# Mutating a minibinder against ATP synthase subunit F

The target is subunit F of the A-type ATP synthase from Candidatus Micrarchaeum acidiphilum ARMAN-2, or possibly one domain of it.

Target sequence: MEFEKIAVVGEPELVLGFKLIGIGDVFMEKDDSAVERLFSLIESKGYGLIMASESIRPHLQPASLKLIDTSLKPLVVFIPLPGENEEQESVEKLAKRVLGVDIQKLK

Starting binder, 67 residues: SDDVDDLFKDVLEKFASPPGPDEADDLLEEALDVLKALEKGEDPVSKVFYNALRPVFKSFVERRKAQ

Predicted starting complex, target first:
């Protein structure tokens, strides 16, 4: 039976909540250590989803970002810290932009 | 919020081991419901989970369309 794991890499503020809800592979790392961790997780082939702090993105080479942006397994995403965001679009607008679906009609 | 946390974890696990095309719409609808619940949270953890699920949702859709 195949099992696809989830990993989270980043600052304590980012990752501790995931650990508390039972995400098993949580890594409190930053800068070069976080970059090395991220690629180790990707290369392991054991993960279906890897969540990484947005602060890691500037440390990645363009070729690496392209591979990450096109990967289906693992799905790799970058997460901003709460204090780093301006106002974000509503879930309703996100769904319409990404899917072309008006979620008001779903309710 | 314990219920939302459980739903959030379940959705992430499904994105990590994604269903076939027939079940993908159900997953995306579940993810949107969780996003709406997280959007209402004022605590730092809800904000982090919200900021995580948004790009997971977006990337899943965009990368599958690129295939």
């Amino acid at each position: 039976m195949e099992f696809e794991k989830i990993a989270v890499v980043g600052e304590p503020e980012l990752v501790l909540g995931f650990k508390l809800i039972g995400i098993g592979d949580v890594f409190m790392e930053k800068d070069d250590s976080a970059v090395e961790r991220l690629f180790s997780l990707i290369e392991s082939k054991g993960y279906g989803l890897i969540m990484a702090s947005e602060s890691i993105r500037p440390h990645l080479q363009p070729a690496s970002l392209k591979l990450i942006d096109t990967s289906l397994k693992p799905l790799v995403v970058f997460i901003p810290l709460p204090g780093e965001n301006e106002e974000q679009e509503s879930v309703e607008k996100l769904a319409k932009r990404v899917l072309g679906v008006d979620i008001q009609k779903l309710k | 919020s314990d219920d939302v946390d459980d739903l959030f974890k379940d959705v992430l696990e499904k994105f990590a081991s994604p269903p076939g095309p027939d079940e993908a719409d159900d997953l995306l609808e579940e993810a949107l419901d969780v996003l709406k619940a997280l959007e209402k949270g004022e605590d730092p953890v809800s904000k982090v989970f919200y900021n995580a699920l948004r790009p997971v949702f977006k990337s899943f859709v965009e990368r599958r369309k690129a295939q």

All structures and outcomes here are computed predictions that no experiment has tested.

Round 1. For the binder mutations L32V, E39Q, F49N and Y50M, the model expects binding to fall sharply. L32 and E39, in the binder's second helix, originally touch target A95 and V91. In its third helix, F49 lies against target G17, F18 and I21, and Y50 against target Q88 and V91. The variant has no reliable placement, but putting polar asparagine on the greasy patch under F49 is a plausible cost. The starting sequence remains the working design.

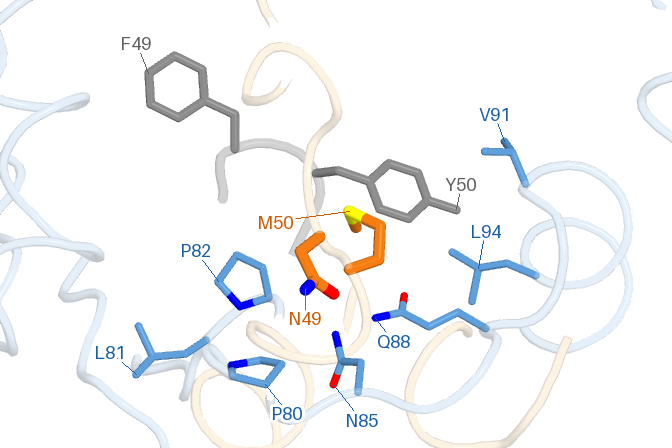
F49N and Y50M overlaid on the earlier pose near target P80, P82, Q88 and V91, with old side chains gray, new ones orange and target residues blue. The close-ups each come from a single predicted structure, whose polar contacts are dashed; the text counts only contacts that most of the models share.

Round 2. Together, L35F, A52S and R54E are predicted to be strongly unfavorable for binding. In the working design, binder L35 touches target V91, and binder A52 sits against the nonpolar target residues F18 and I79. Binder R54 forms a salt bridge with target E89, which glutamate would turn into repulsion. That explanation is only an inference, since the model cannot dock the variant convincingly. The mutations are dropped.

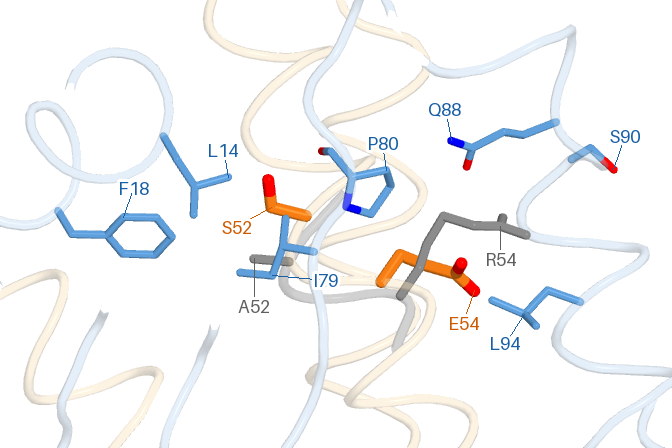
R54E and A52S overlaid on the earlier pose near target F18, I79, Q88 and L94.

Round 3. The variant with L12F, L32E and L35A shows a large predicted loss of affinity and is discarded. Binder L12, in the first helix, normally nestles among target F18, L49 and M51, where a rigid ring may fit poorly. The other mutations remove leucines facing target A95 and V91. With no trustworthy pose, these possible costs cannot be separated.

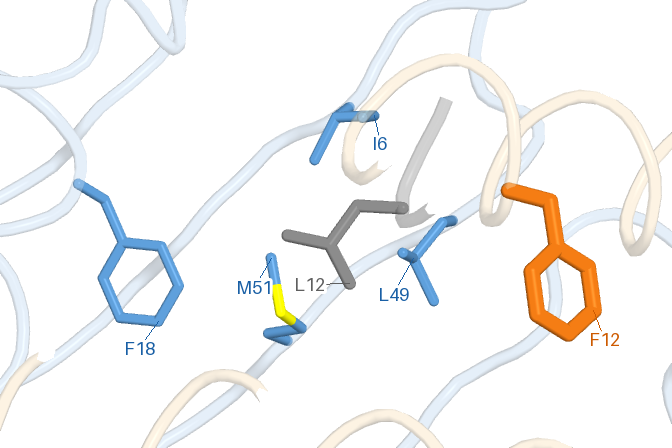
L12F overlaid on the earlier pose near target I6, F18, L49 and M51.

Round 4. D2P, R54K, K58R and R63K probably leave predicted affinity about where it is. Binder position 2 has no lasting target contact in either form, and R58 touches target V98 as K58 does. Binder K54 finds a salt bridge with target E87 in place of E89. Binder K63 keeps arginine's hydrogen bonds to the target backbone at I68 and S71, but loses those at D69 and V76. These swaps preserve charge, which may explain the tolerance. None is kept.

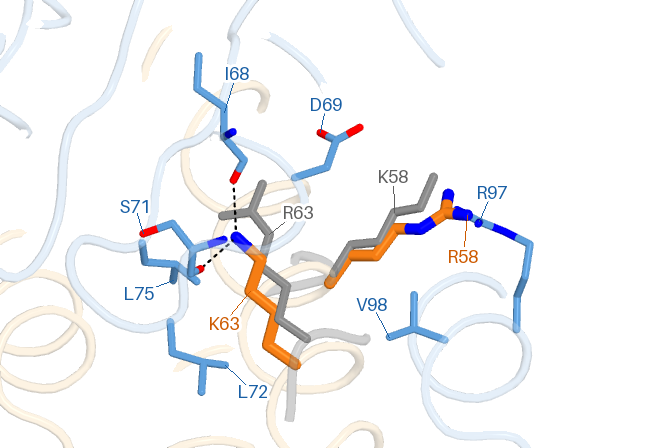
R63K and K58R near target I68, D69, S71, L75 and V98.

Round 5. With L35M, K47W and A52H, modelled binding worsens greatly, and the working design stands. The original binder K47 rests on target P82, while A52 puts just a methyl group against target F18 and I79. Histidine there is both larger and more polar, and tryptophan adds bulk nearby. Crowding is a reasonable guess, though the variant's position is too uncertain to confirm it.

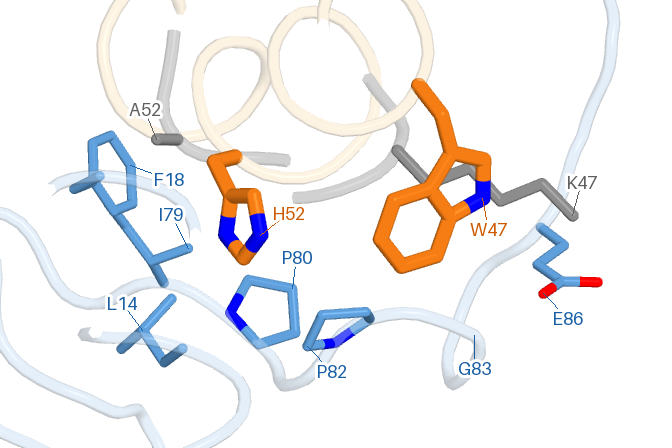
A52H and K47W near target F18, I79, P80 and P82.

Round 6. Next to the working design, the D5V, L32V and R63Y variant is predicted to bind worse. The new binder valines keep their predecessors' partners, target I21 and A95. The clearest change is near the end of the third helix, where binder R63 donates hydrogen bonds to the target backbone at I68, D69, S71 and V76. Tyrosine merely touches target L72, so the lost network is the likeliest cause. The variant is set aside.

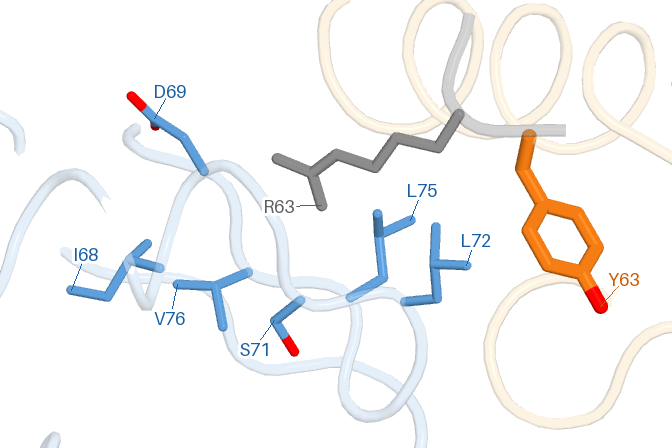
R63Y near target I68, D69, S71, L72 and V76.

Round 7. For E13Q, F49I, A52L and V61A, the model expects binding to fall. Binder Q13 gains a hydrogen bond to the backbone of target E4, but the third helix loses packing. Its I49 no longer holds target G17, F18 and I21, L52 keeps target F18 but loses I79, and A61 loses target L99. The unmutated binder V48 also lifts off the target, suggesting that this stretch seats differently. Nothing carries forward.

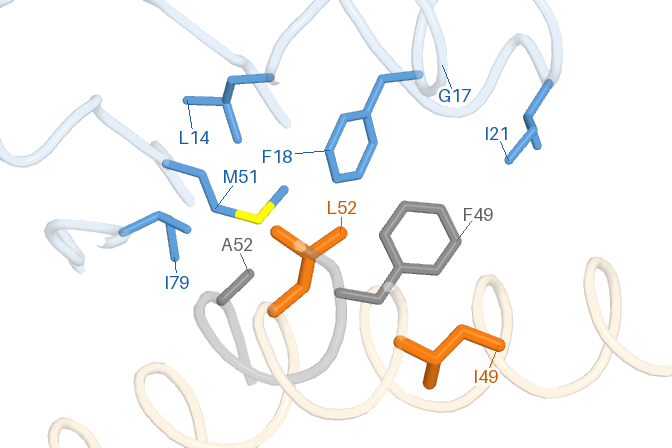
A52L and F49I near target L14, G17, F18, I21 and I79.

Round 8. The combination of L35R, K47R and A52L is computed to be very unfavorable for binding and is not kept. Arginine brings a charge to where binder L35 meets nonpolar target V91, while K47R conserves the charge beside target P82. Leucine again enlarges binder A52 against target F18 and I79. No dependable pose emerges, and since A52L accompanies a milder predicted loss in round 7, its companions probably matter too.

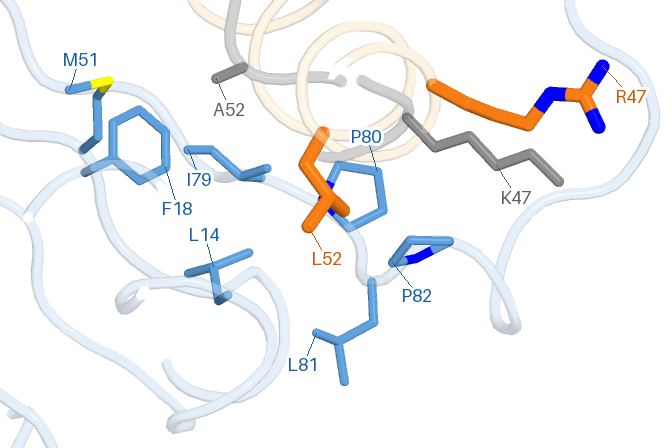
A52L and K47R overlaid on the earlier pose near target L14, F18, I79 and P82.

Round 9. E39A, F49Y, R63F and K65T give a predicted loss of affinity. Binder Y49 preserves phenylalanine's packing and adds a hydrogen bond to the backbone of target G17, while binder A39 only grazes target V91. Binder F63, like the earlier tyrosine, retains only target L72, and binder T65 loses lysine's hydrogen bond to the backbone of target V98. A ring at 63 seems a poor substitute for a long, charged donor. The working design is unchanged.

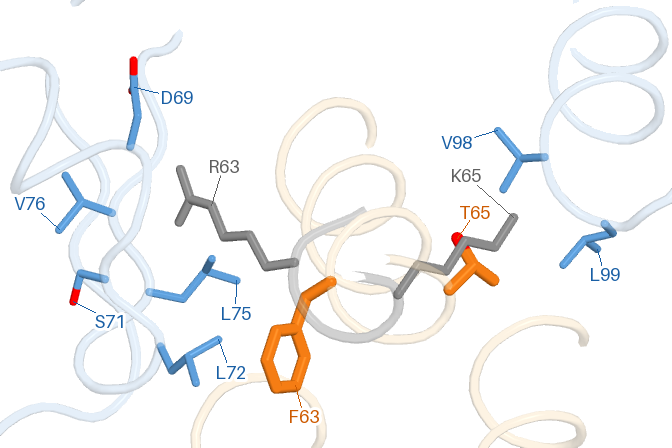
R63F and K65T near target D69, S71, L72, V76 and V98.

Round 10. L32D, P55S and K58R point to a gain in predicted affinity. Binder L32 touches only target A95, whereas D32 reaches target V91, E92 and I103 and forms a salt bridge with target K107, despite the nearby negative charge of E92. Binder D25, E29 and D33 also engage the target's tail at L106 and K107. Binder S55 hydrogen-bonds to the backbone of target F78, and binder R58 pairs with target E87. Any of these may contribute, and all three mutations enter the working design.

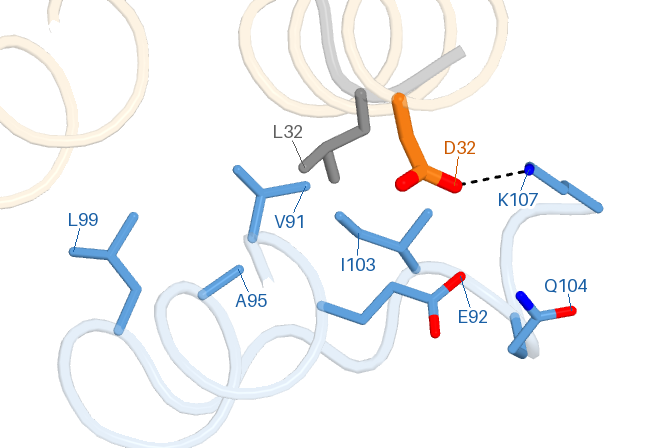
L32D near target V91, E92, I103 and K107.

Round 11. When L12R, E29K, A52Y and F60A are introduced, predicted binding worsens severely, so they are dropped. Binder F60 has little target contact to lose. Arginine, however, would put a charge into the hydrophobic site of binder L12, lysine at 29 would face positive target K107, and tyrosine could crowd target F18 and I79. These remain inferences because the complex is not reliably modelled.

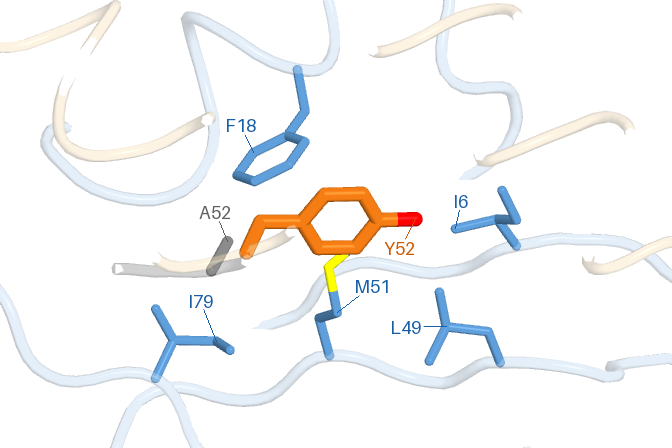
A52Y overlaid on the earlier pose near target F18, L49, M51 and I79.

Round 12. Next to the working design, the F8I, E13S, A52R and R63K variant is expected to bind far worse and is discarded. No credible pose is found. Binder E13 only brushes target I6, and R63K is tolerated in round 4. Suspicion therefore falls on removing the binder F8 ring from target F18 and I21, and on forcing arginine into the nonpolar site of binder A52.

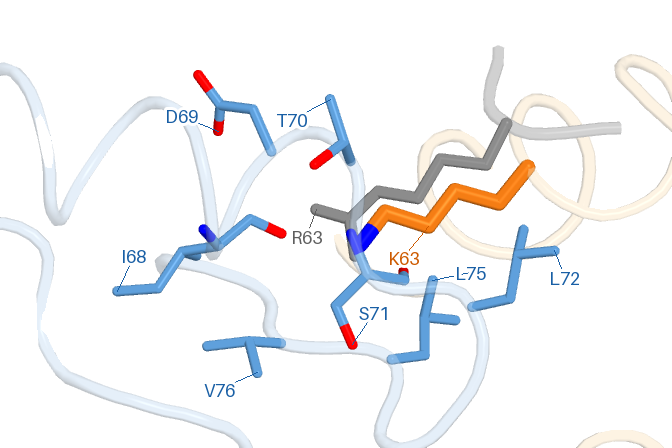
R63K overlaid on the earlier pose near target I68, D69, S71 and V76.

Round 13. For E29V, V48I, V61I and K65G, the model expects binding to rise. Binder I61 keeps valine's contacts with target V98 and L99 and extends to L94 and A95, plausibly covering this hydrophobic helix face better. Binder V29 still meets target L106 and K107, I48 keeps target L14 and P82 but loses F18, and G65 makes little contact. Binder D32 also gains a hydrogen bond to target Q104. No mutation is tested alone, and all four join the working design.

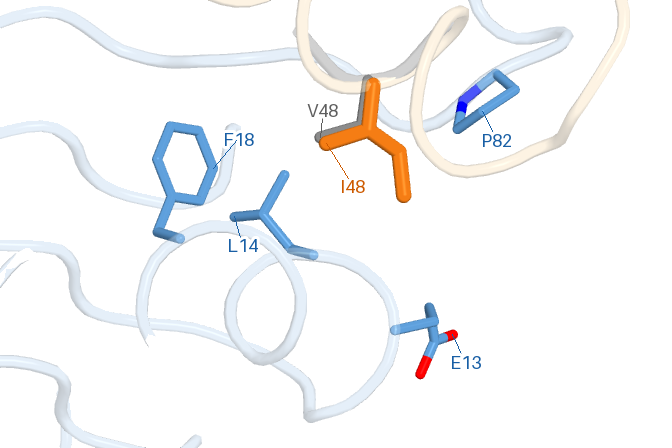
V48I near target E13, L14, F18 and P82.

Round 14. D5E, A16L and V45I are predicted to be unfavorable for binding. Binder E5 still touches target I21, and binder I45 settles against target G17. At the end of the first helix, binder A16 lies on target I6 and G48, whereas leucine reaches target E4, I6 and L49. Meanwhile binder L12 loses target F18, L49 and M51, so the added bulk may lever the helix out of place. The variant is not kept.

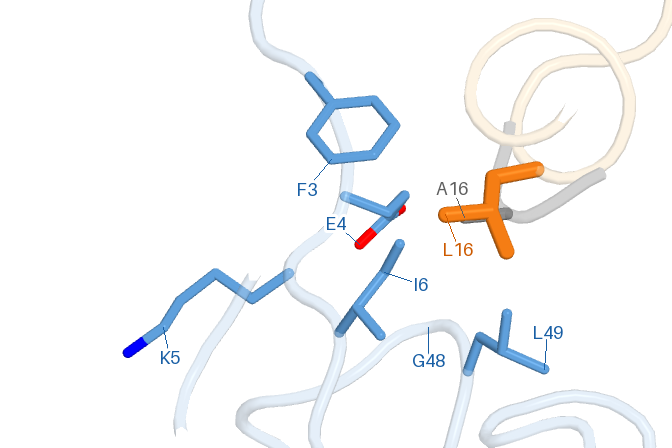
A16L near target E4, I6, G48 and L49.

Round 15. The D5Y, P18G, D25P and R54K variant has about the same predicted affinity as the working design, which stays. Binder Y5 retains target I21, loop position 18 remains out of steady contact, and binder P25 loosens its touch on target L106. Binder K54 gives up arginine's hydrogen bonds to target Q88 and E89. Those bonds may be dispensable, or offset as binder S55 regains its bond to the backbone of target F78, lost in round 13.

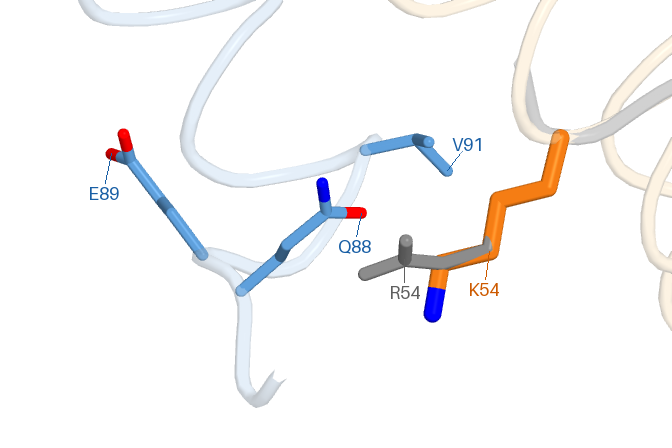
R54K near target Q88, E89 and V91.

Round 16. D5Y, S17A, P18G and R54K likewise appear to make little difference to predicted affinity and are not adopted. Binder A17 loses serine's hydrogen bond to the backbone of target E4, and binder K54 only skims target V91. Binder positions 5 and 18 behave as before. Lysine at 54 has now appeared in three neutral variants, suggesting that arginine's particular bonds there are not essential.

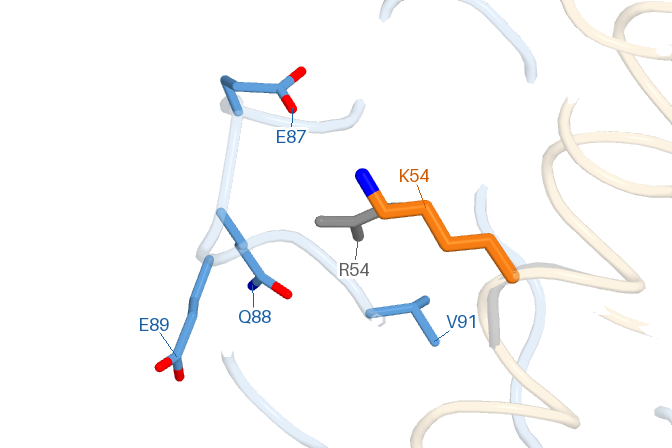
R54K near target E87, Q88, E89 and V91.

Round 17. With L35R, N51Q and I61V, modelled binding worsens, and the working design stays. Binder R35 does rest on target V91, so arginine can be accommodated. Binder Q51, one methylene longer than asparagine, loses the hydrogen bond to the backbone of target P80. Binder V61 loses target A95, undoing part of the coverage gained in round 13. Either loss could contribute.

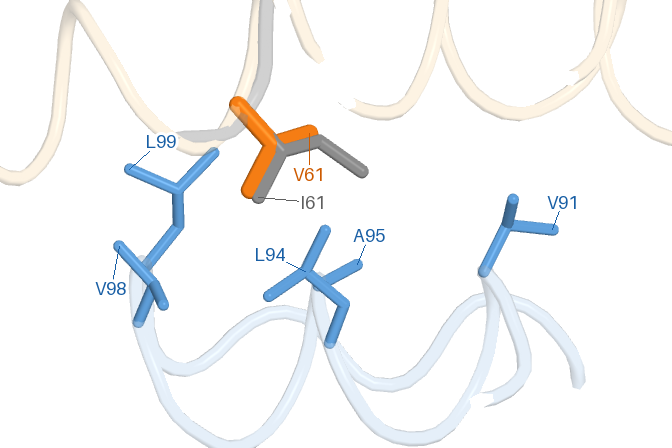
I61V near target L94, A95, V98 and L99.

Round 18. Next to the working design, the L12Y, V29Q and N51F variant is predicted to bind much worse and is dropped. Binder Y12 leaves the site formed by target F18, L49 and M51 and hydrogen-bonds to target E4, while binder D5, F8 and K9 all lose target I21. The first helix appears to have shifted. Binder F51 touches target P82 but lacks asparagine's bond to P80, and binder Q29 makes only glancing contact with the target's tail.

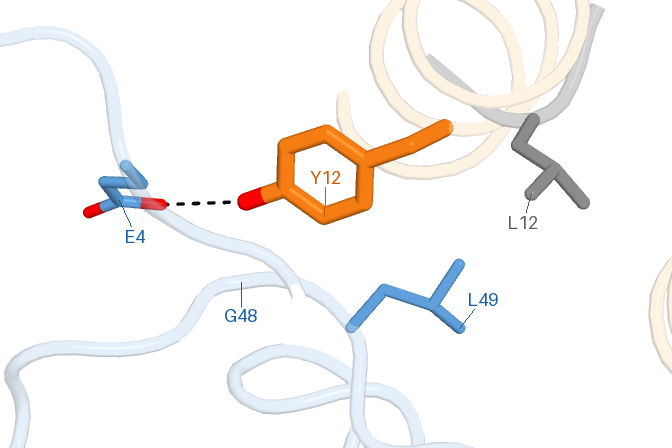
L12Y near target E4, G48 and L49, with the old binder overlaid on the new pose.

The best design overall comes from round 13 and carries E29V, L32D, V48I, P55S, K58R, V61I and K65G. It is predicted to bind better than the start, with a confidently modelled interface.

Final binder: SDDVDDLFKDVLEKFASPPGPDEADDLLVEADDVLKALEKGEDPVSKIFYNALRSVFRSFIERRGAQ

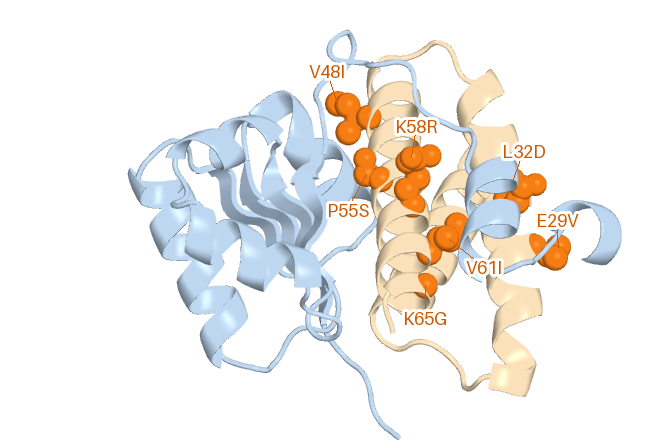
The final complex, with the target pale blue, the binder pale orange and side chains that differ from the start as orange spheres.

The predictions favor a hydrophobic center of carefully sized side chains, with the caveat that every mutation is tested alongside others. Binder F8, L12, F49 and A52 surround target F18 and reach its neighbors I21, L49, M51 and I79. The favored choices are phenylalanine at binder positions 8 and 49, leucine at 12, and alanine at 16 and 52. Isoleucine suits binder position 48, beside target L14 and P82, and position 61, against the target helix from L94 to L99.

Around this center, the predictions favor polar partners for the target's backbone: binder N51 for target P80, and arginine, or possibly lysine, at binder position 63 for the target stretch around D69 and S71. Binder D32 and D33 complement target K107, while binder positions 54 and 58 suit positive side chains near the target's acidic E87 and E89. The changes to avoid are rings or charges at binder position 12, bulkier or polar residues at 52, extra bulk at 16, a negative charge at 54 and aromatics at 63.